# A nanobody against an Actinoplanes PEGA domain-containing protein

The starting design was a 112-residue nanobody modelled against a PEGA domain-containing protein from Actinoplanes.

Target sequence: MTVIATLLVEGPPRSLAVLARAFTITVDGQVKGKVRAGRRLALALPPGAHSVQARDGVQAGPPLPVRLGPGLTTRIRVNRDGAGRPHLTETGPG

Starting nanobody: EVQLVESGGGLVQAGGSLRLSCVASGITLGGRFLAWYRQPPGNERDWVATIFRSGTYYADSVKGRFTVSRDNAKNTLYLQMNSLEPEDTATYYCWDYYDNIWGQGTLVTVSS

Backbone model:
């Protein structure tokens, strides 16, 4: 029996979403869903190391490595960096 | 003690190719989360490419032209740059996510 890990991807607050597009979330190169400002996307994934990437309709951001614990929830947030590129950060407390 | 050292930069004409190397000492690169960033003159450091285990990821501006790879026997990260354009002019850095270690950089200049 394999215990599943949860990755919770939070969109930016609505007040920061002036050019609001959905962010497409990929994990290990596979599209897993979309998240909009003020919303969140919960993903069930195998425990262990994963590479997560966000893309808008213009460009992809750098991937973020996450390590998911069995039965645990890891939280990350998508926003934009100073150049407007999608950017993922791990939020705490995890 | 832990160091990343880039090399292979230089002057090249537009349309040309270069291969950058990043040699690690004090750590084994293995399947680590490694990246190339570049800093154009007068600008912020910008993401270029990432390799993690067997996965590779590219900024849209370099996709199809650049290839990141790793040779574990030589403990070296590579960036093959083809079809170079003047906007690729920058100092290129390799970066190890886990230890947050940057190399000193290697300058690439692409003339028109």
């Amino acid at each position: 029996m394999t215990v599943i890990a949860t990755l919770l991807v939070e969109g930016p607050p609505r007040s920061l979403a002036v050019l609001a597009r959905a962010f497409t979330i990929t994990v290990d190169g596979q599209v897993k869903g979309k998240v909009r400002a003020g919303r969140r996307l919960a993903l069930a994934l195998p425990p262990g190391a994963h590479s997560v990437q966000a893309r808008d309709g213009v460009q992809a951001g750098p991937p973020l490595p996450v390590r998911l614990g069995p039965g645990l929830t890891t939280r990350i947030r998508v926003n934009r960096d100073g150049a407007g590129r999608p950017h993922l950060t791990e939020t705490g407390p995890g | 003690e832990v160091q990343l050292v880039e090399s292979g930069g230089g002057l090249v004409q537009a349309g040309g190719s270069l291969r950058l190397s990043c040699v690690a000492s004090g750590i084994t690169l293995g399947g680590r989360f490694l990246a190339w960033y570049r800093q154009p003159p007068g600008n912020e450091r910008d993401w270029v490419a990432t390799i993690f285990r067997s996965g590779t990821y590219y900024a849209d501006s370099v996709k199809g032209r650049f290839t990141v790879s790793r040779d574990n026997a030589k403990n070296t990260l590579y960036l093959q740059m083809n079809s170079l354009e003047p906007e690729d002019t920058a100092t290129y850095y390799c970066w190890d996510y886990y230890d947050n270690i940057w190399g000193q950089g290697t300058l690439v200049t692409v003339s028109s």

Every structure and binding effect described here was computed, not measured. Numbering runs sequentially along each chain, without an antibody scheme, and residues belong to the nanobody unless marked as the target's.

The design sat across the target's Gly61–Pro65 stretch, where a loop runs into a strand. Phe33, Trp47, Thr50 and Tyr57 surrounded target Pro63, and Tyr97 rested on target Pro65. Tyr57 also hydrogen-bonded to target Ser51, while Asp46 and Asp60 formed salt bridges with target Arg85 and Arg55, respectively. Each mutant was compared with its parent, the best design up to that point.

## Ala59→Lys

The Ala59→Lys mutant's predicted affinity fell sharply. Ala59, in CDR2, had only grazed target Arg85, and the mutant had no reliable pose. A long, positive side chain may have been both crowded and repelled beside the arginine.

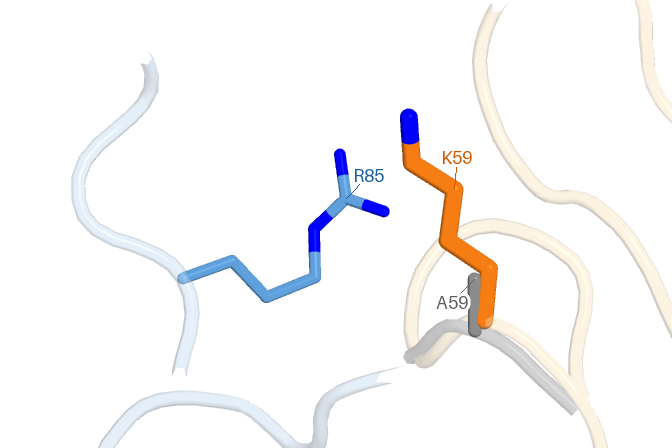
Ala59→Lys near target Arg85, with the old side chain gray, the new one orange and target residues blue. These views use one predicted model apiece and draw its polar contacts as dashes; the description keeps to bonds found in a majority of the models.

## Phe33→Ile + Tyr97→Asn

With Phe33→Ile + Tyr97→Asn, the target was expected to be held far more weakly. Phe33 in CDR1 had covered target Pro63, Leu64 and Pro65, and Tyr97 in CDR3 had shared that last proline. No dependable pose remained. Aromatic faces pack well against proline rings, so either loss could have been responsible.

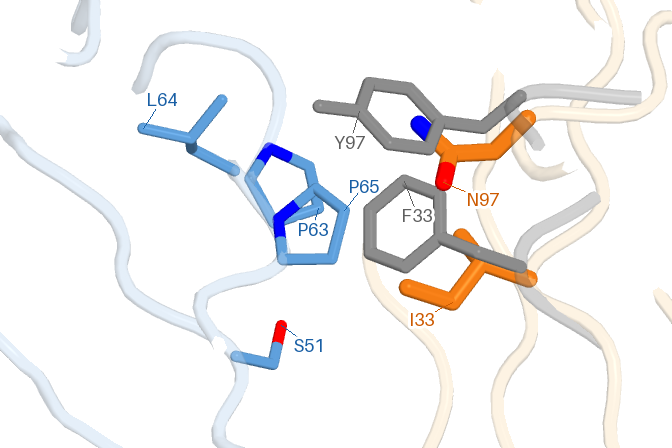
Phe33→Ile + Tyr97→Asn overlaid on the parent's pose, with target Pro63, Leu64 and Pro65.

## Thr50→Val

Thr50→Val greatly lowered the computed affinity relative to the parent. Thr50, in CDR2, had lain against target Pro63, and the valine mutant could not be placed with confidence. The two side chains are nearly the same shape, which suggests the hydroxyl mattered, although the contacts did not show how.

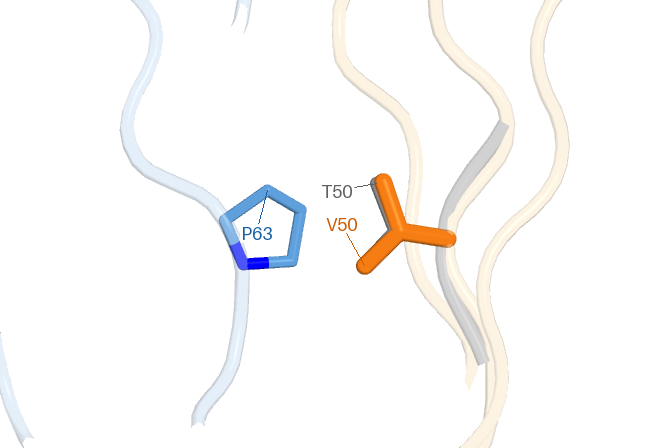
Thr50→Val overlaid on the parent's pose, with target Pro63.

## Tyr57→Leu

When Tyr57→Leu was examined, predicted binding was much diminished. This CDR2 tyrosine had offered a hydroxyl to target Ser51 and a ring to target Pro63. Leucine has neither, and no convincing pose emerged.

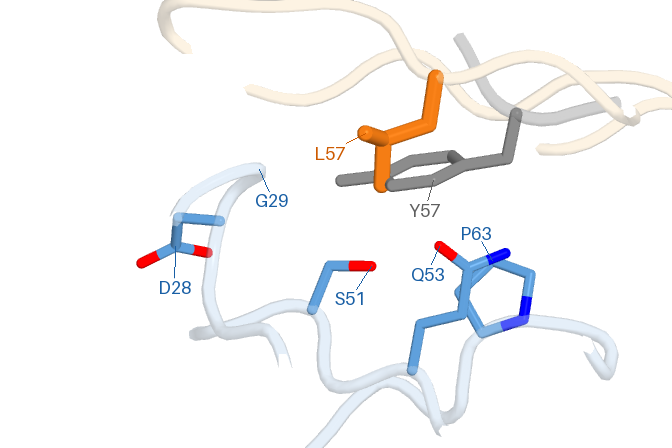
Tyr57→Leu with target Ser51, Gln53 and Pro63.

## Gly55→Met + Tyr57→Phe

Gly55→Met + Tyr57→Phe improved modelled binding. In CDR2, Met55 reached target Asp28, where glycine had made no stable contact. Phe57 gave up the hydrogen bond to target Ser51 but stayed against target Pro63, suggesting that the ring mattered more than the hydroxyl. The gain could not be assigned to either change, and both were carried forward.

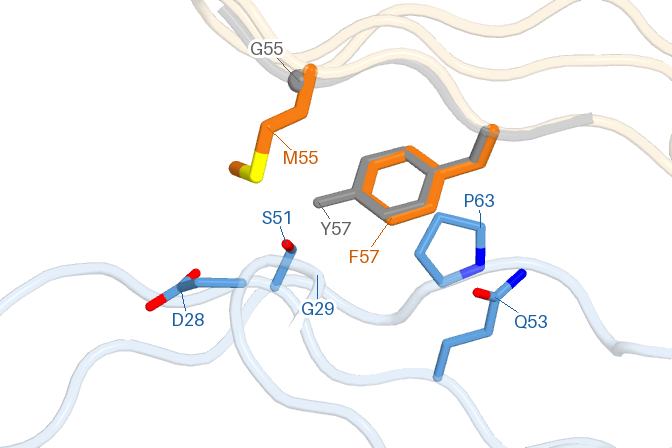
Gly55→Met + Tyr57→Phe with target Asp28, Ser51 and Pro63.

## Phe33→Trp

The predicted effect of Phe33→Trp was strongly negative. Phenylalanine had spanned target Pro63 to Pro65, whereas the tryptophan mutant found no trustworthy pose. The larger ring may have been hard to accommodate in this parent.

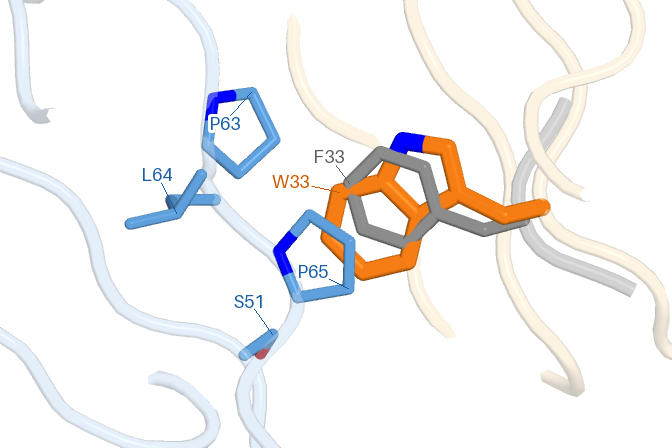
Phe33→Trp with target Pro63, Leu64 and Pro65.

## Phe52→Asn

The Phe52→Asn mutant's computed affinity increased. In this parent's CDR2, Phe52 had only brushed target Ala49 and Ser51. Asn52 hydrogen-bonded to that serine, so a small amide probably suited the polar spot better than an underused ring.

Nearby, Phe57 settled against target Ser51. Asp46 gained packing with target Ala83 and Arg85, while Asp60 lost its packing with target Gln59. This mutant became the parent.

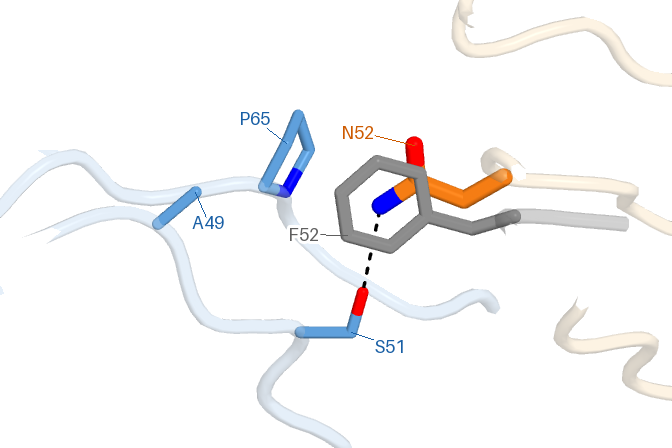
Phe52→Asn with target Ala49 and Ser51.

## Phe33→Tyr + Phe57→His

Adopting Phe33→Tyr + Phe57→His was predicted to loosen the hold on the target greatly. Phe33 had lain on target Pro63 and Pro65, and Phe57 on target Ser51, Gln53 and Pro63. The mutant's position was uncertain. Both replacements are aromatic but more polar, which may have suited the proline surface poorly.

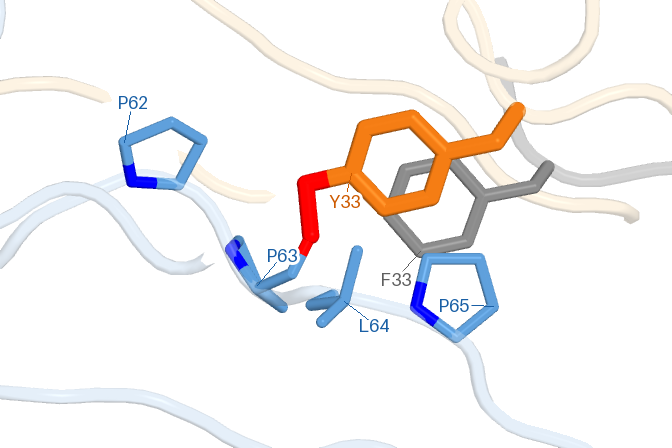
The Phe33→Tyr change with target Pro62 through Pro65.

## Phe57→Leu + Tyr97→Val

Against the parent, Phe57→Leu + Tyr97→Val lowered modelled affinity by a wide margin. It removed one ring from target Ser51, Gln53 and Pro63 and another from target Leu64 and Pro65, leaving no reliable pose. Hydrophobic character alone apparently could not replace these flat surfaces.

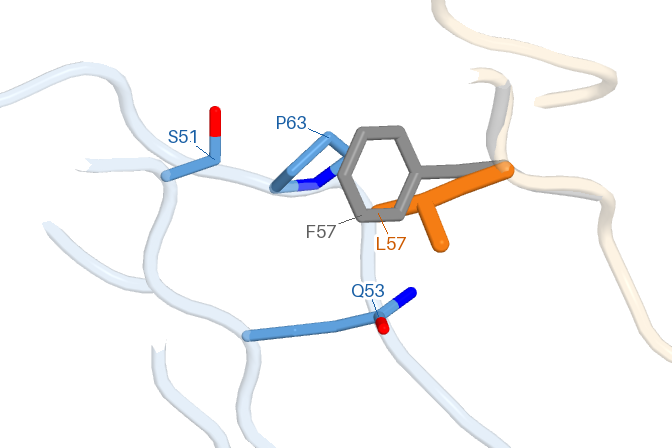
The Phe57→Leu change overlaid on the parent's pose, with target Ser51, Gln53 and Pro63.

## Asn52→Asp + Phe57→Leu

Asn52→Asp + Phe57→Leu severely diminished predicted binding. Both parent residues had contacted target Ser51, and the mutant lacked a credible pose. Aspartate adds charge and cannot donate a hydrogen bond as asparagine can. However, Leu57 had already fared badly alone, so this said little about Asp52.

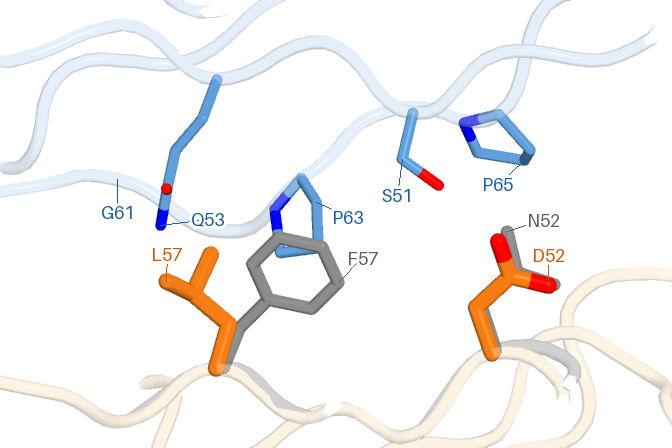
Asn52→Asp + Phe57→Leu overlaid on the parent's pose, with target Ser51, Gln53 and Pro63.

## Phe33→Trp + Tyr98→Thr

Phe33→Trp + Tyr98→Thr improved computed binding. Trp33 kept phenylalanine's contacts with target Pro63 and Pro65 and added target Ser51 and Leu64. In CDR3, Tyr98 had just skimmed target Pro65, and Thr98 made no lasting contact. Glu44 gained packing with target Ala83, while Asp46 lost packing with target Arg85 but kept the salt bridge.

The same tryptophan had done poorly in an earlier parent. The smaller Thr98, the intervening Phe52→Asn or both may have made room for it. Both changes were carried forward.

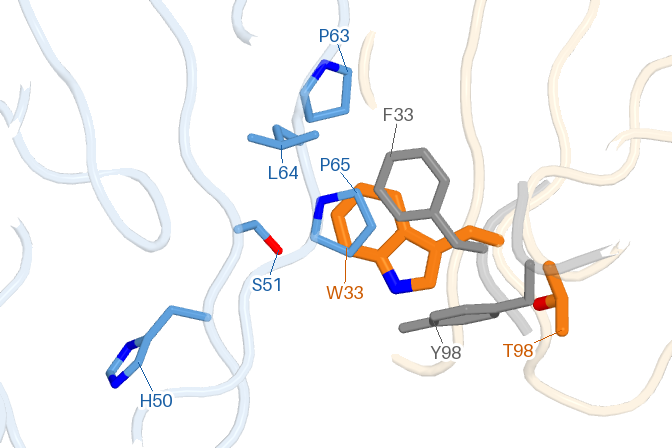
Phe33→Trp + Tyr98→Thr with target Ser51, Pro63, Leu64 and Pro65.

## Phe57→Asp

Phe57→Asp had a large negative effect on predicted binding. A short carboxylate replaced the ring that had covered target Ser51, Gln53 and Pro63, and no dependable pose was found. None of those residues offers a positive charge to offset the likely cost of burying aspartate.

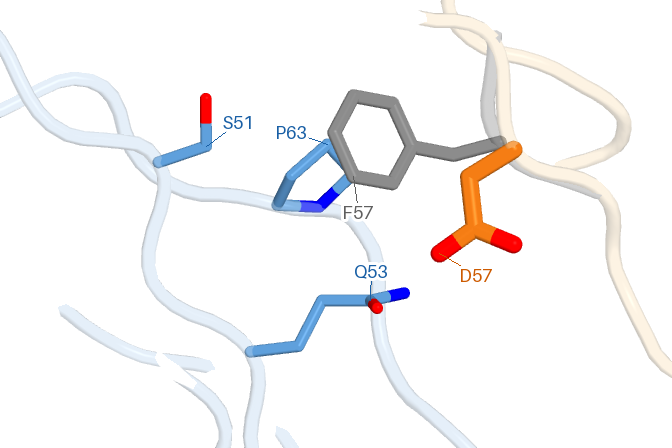
Phe57→Asp overlaid on the parent's pose, with target Ser51, Gln53 and Pro63.

## Trp33→Leu + Met55→Tyr

The modelled affinity of the Trp33→Leu + Met55→Tyr mutant dropped steeply, and its placement was unresolved. Leucine probably could not match tryptophan's reach from target Ser51 to Pro65. Met55 had only lightly touched target Asp28, Gly29 and Ser51, and the effect of tyrosine there could not be separated.

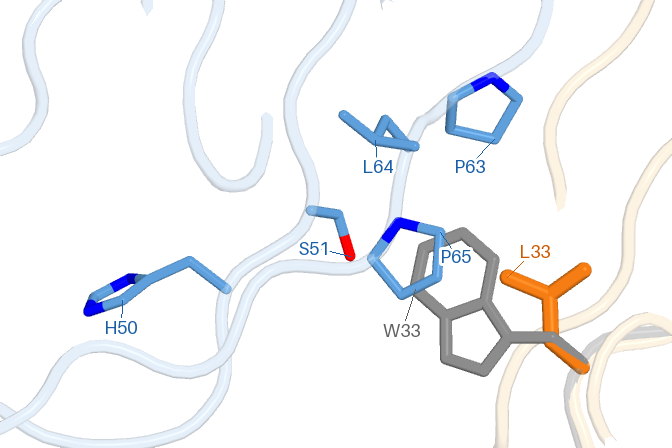
The Trp33→Leu change overlaid on the parent's pose, with target Ser51, Pro63, Leu64 and Pro65.

## Tyr97→Thr

With Tyr97→Thr, the target was predicted to be bound much less tightly. Tyrosine had rested on target Pro65, and the threonine mutant gave no convincing pose. This single change showed that position 97 mattered in its own right, probably because a short side chain cannot cover the proline.

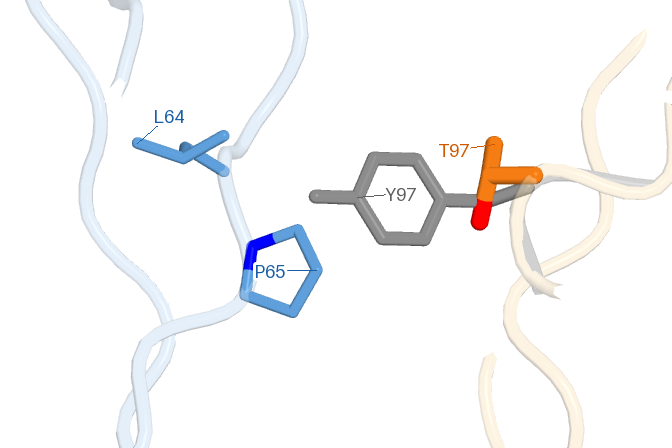
Tyr97→Thr overlaid on the parent's pose, with target Leu64 and Pro65.

## Met55→Phe + Phe57→Met

Met55→Phe + Phe57→Met left computed affinity far below the parent's, with no reliable pose. The swap moved the ring from its place on target Ser51, Gln53 and Pro63 to a marginal position by target Asp28 and Gly29. Losing Phe57 was a plausible cause, though neither change was tested alone.

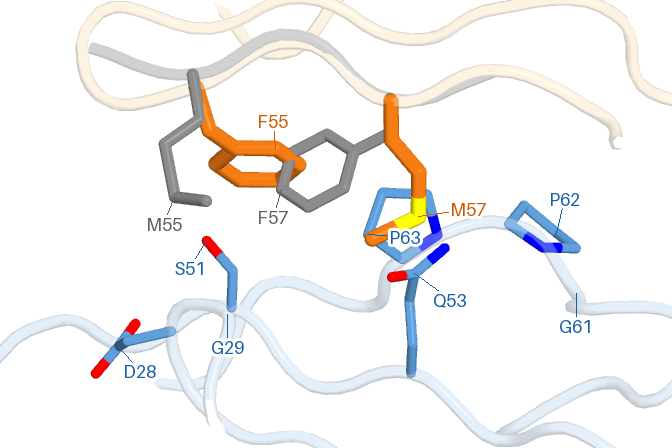
Met55→Phe + Phe57→Met overlaid on the parent's pose, with target Asp28, Gly29, Ser51 and Pro63.

## Ala59→Trp

Predicted binding was greatly reduced by Ala59→Trp. Alanine's faint contact with target Arg85 gave way to a mutant that could not be placed with confidence. Since neutral tryptophan fared like lysine, limited space seemed a better explanation than charge alone.

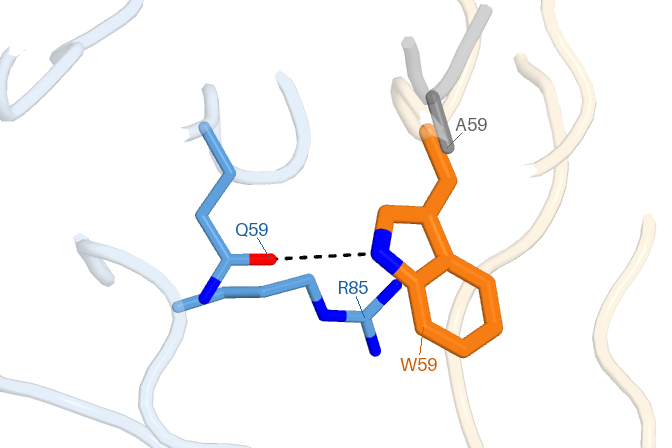
Ala59→Trp with target Gln59 and Arg85.

## Trp33→Tyr + Met55→Leu

Trp33→Tyr + Met55→Leu made modelled binding much worse, although the mutant still adopted a pose. Tyr33 packed against target Pro63 and Pro65 and hydrogen-bonded to the backbone of the former, but lost tryptophan's contacts with target Ser51 and Leu64. Leu55 lacked methionine's light contacts, and Phe57 slipped off target Ser51. The new hydrogen bond apparently did not compensate for the lost packing.

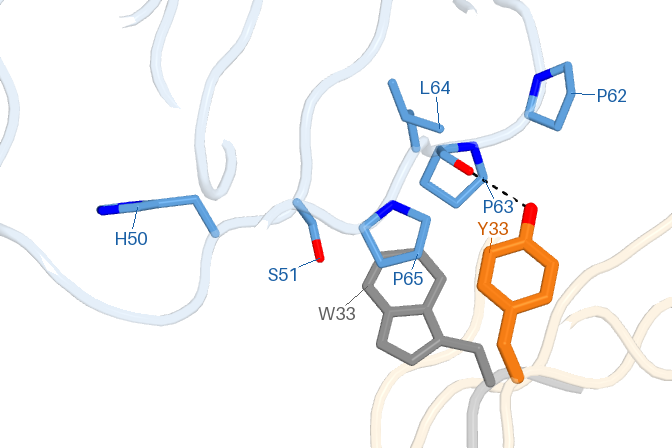
The Trp33→Tyr change with target Ser51, Pro63, Leu64 and Pro65.

## Trp33→Val + Ala59→Trp

The computed effect of Trp33→Val + Ala59→Trp was heavily negative, and no credible pose emerged. Valine removed the broad ring from target Ser51 and Pro63 to Pro65, while tryptophan added bulk near target Arg85. Trp59 had been damaging alone, so valine's share was unknown.

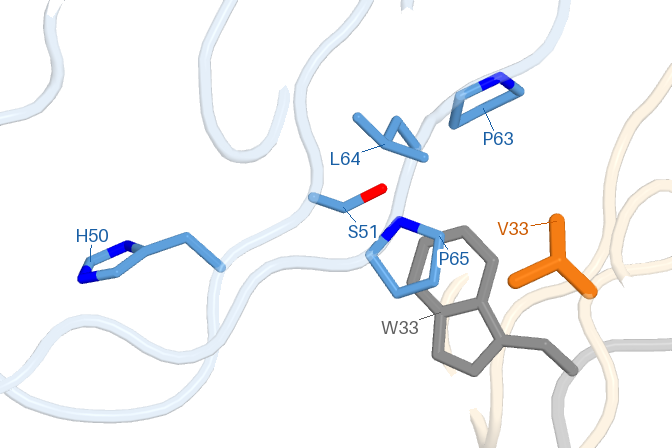
The Trp33→Val change with target Ser51, Pro63, Leu64 and Pro65.

## The final design

The best design was the Phe33→Trp + Tyr98→Thr mutant, which also carried Phe52→Asn, Gly55→Met and Tyr57→Phe. It was predicted to bind far better than the start, with a confidently modelled interface.

Final nanobody: EVQLVESGGGLVQAGGSLRLSCVASGITLGGRWLAWYRQPPGNERDWVATINRSMTFYADSVKGRFTVSRDNAKNTLYLQMNSLEPEDTATYYCWDYTDNIWGQGTLVTVSS

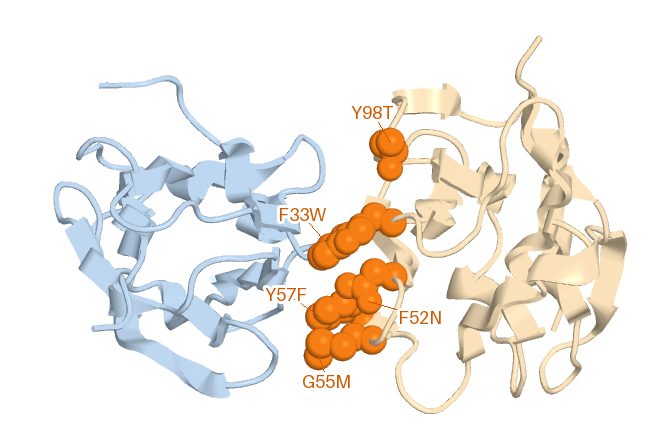
The final complex, with the target pale blue, the nanobody pale orange and side chains that differ from the start as orange spheres.

## What the target wants from a binder

The predictions favor aromatic rings around the target's prolines: Trp33 across target Pro63 to Pro65, Phe57 on target Ser51, Gln53 and Pro63, and Tyr97 on target Pro65. Trp33 was favored only alongside Asn52 and Thr98. Framework Trp47, never varied, covered target Gly61 to Pro63 and Arg85.

Among smaller residues, the predictions favor threonine at 50 against target Pro63, asparagine at 52 to hydrogen-bond with target Ser51, and alanine at 59. Met55 and Thr98 made little or no contact in the end, and their individual value was not established. Salt bridges from Asp46 to target Arg85 and Asp60 to target Arg55 persisted but were untested, as were the like-charge pairings of Asp46 with target Asp81 and Lys63 with target Arg55.

The predictions argue against non-aromatic side chains at 57 and 97, and probably at 33, as well as valine at 50 and bulk at 59.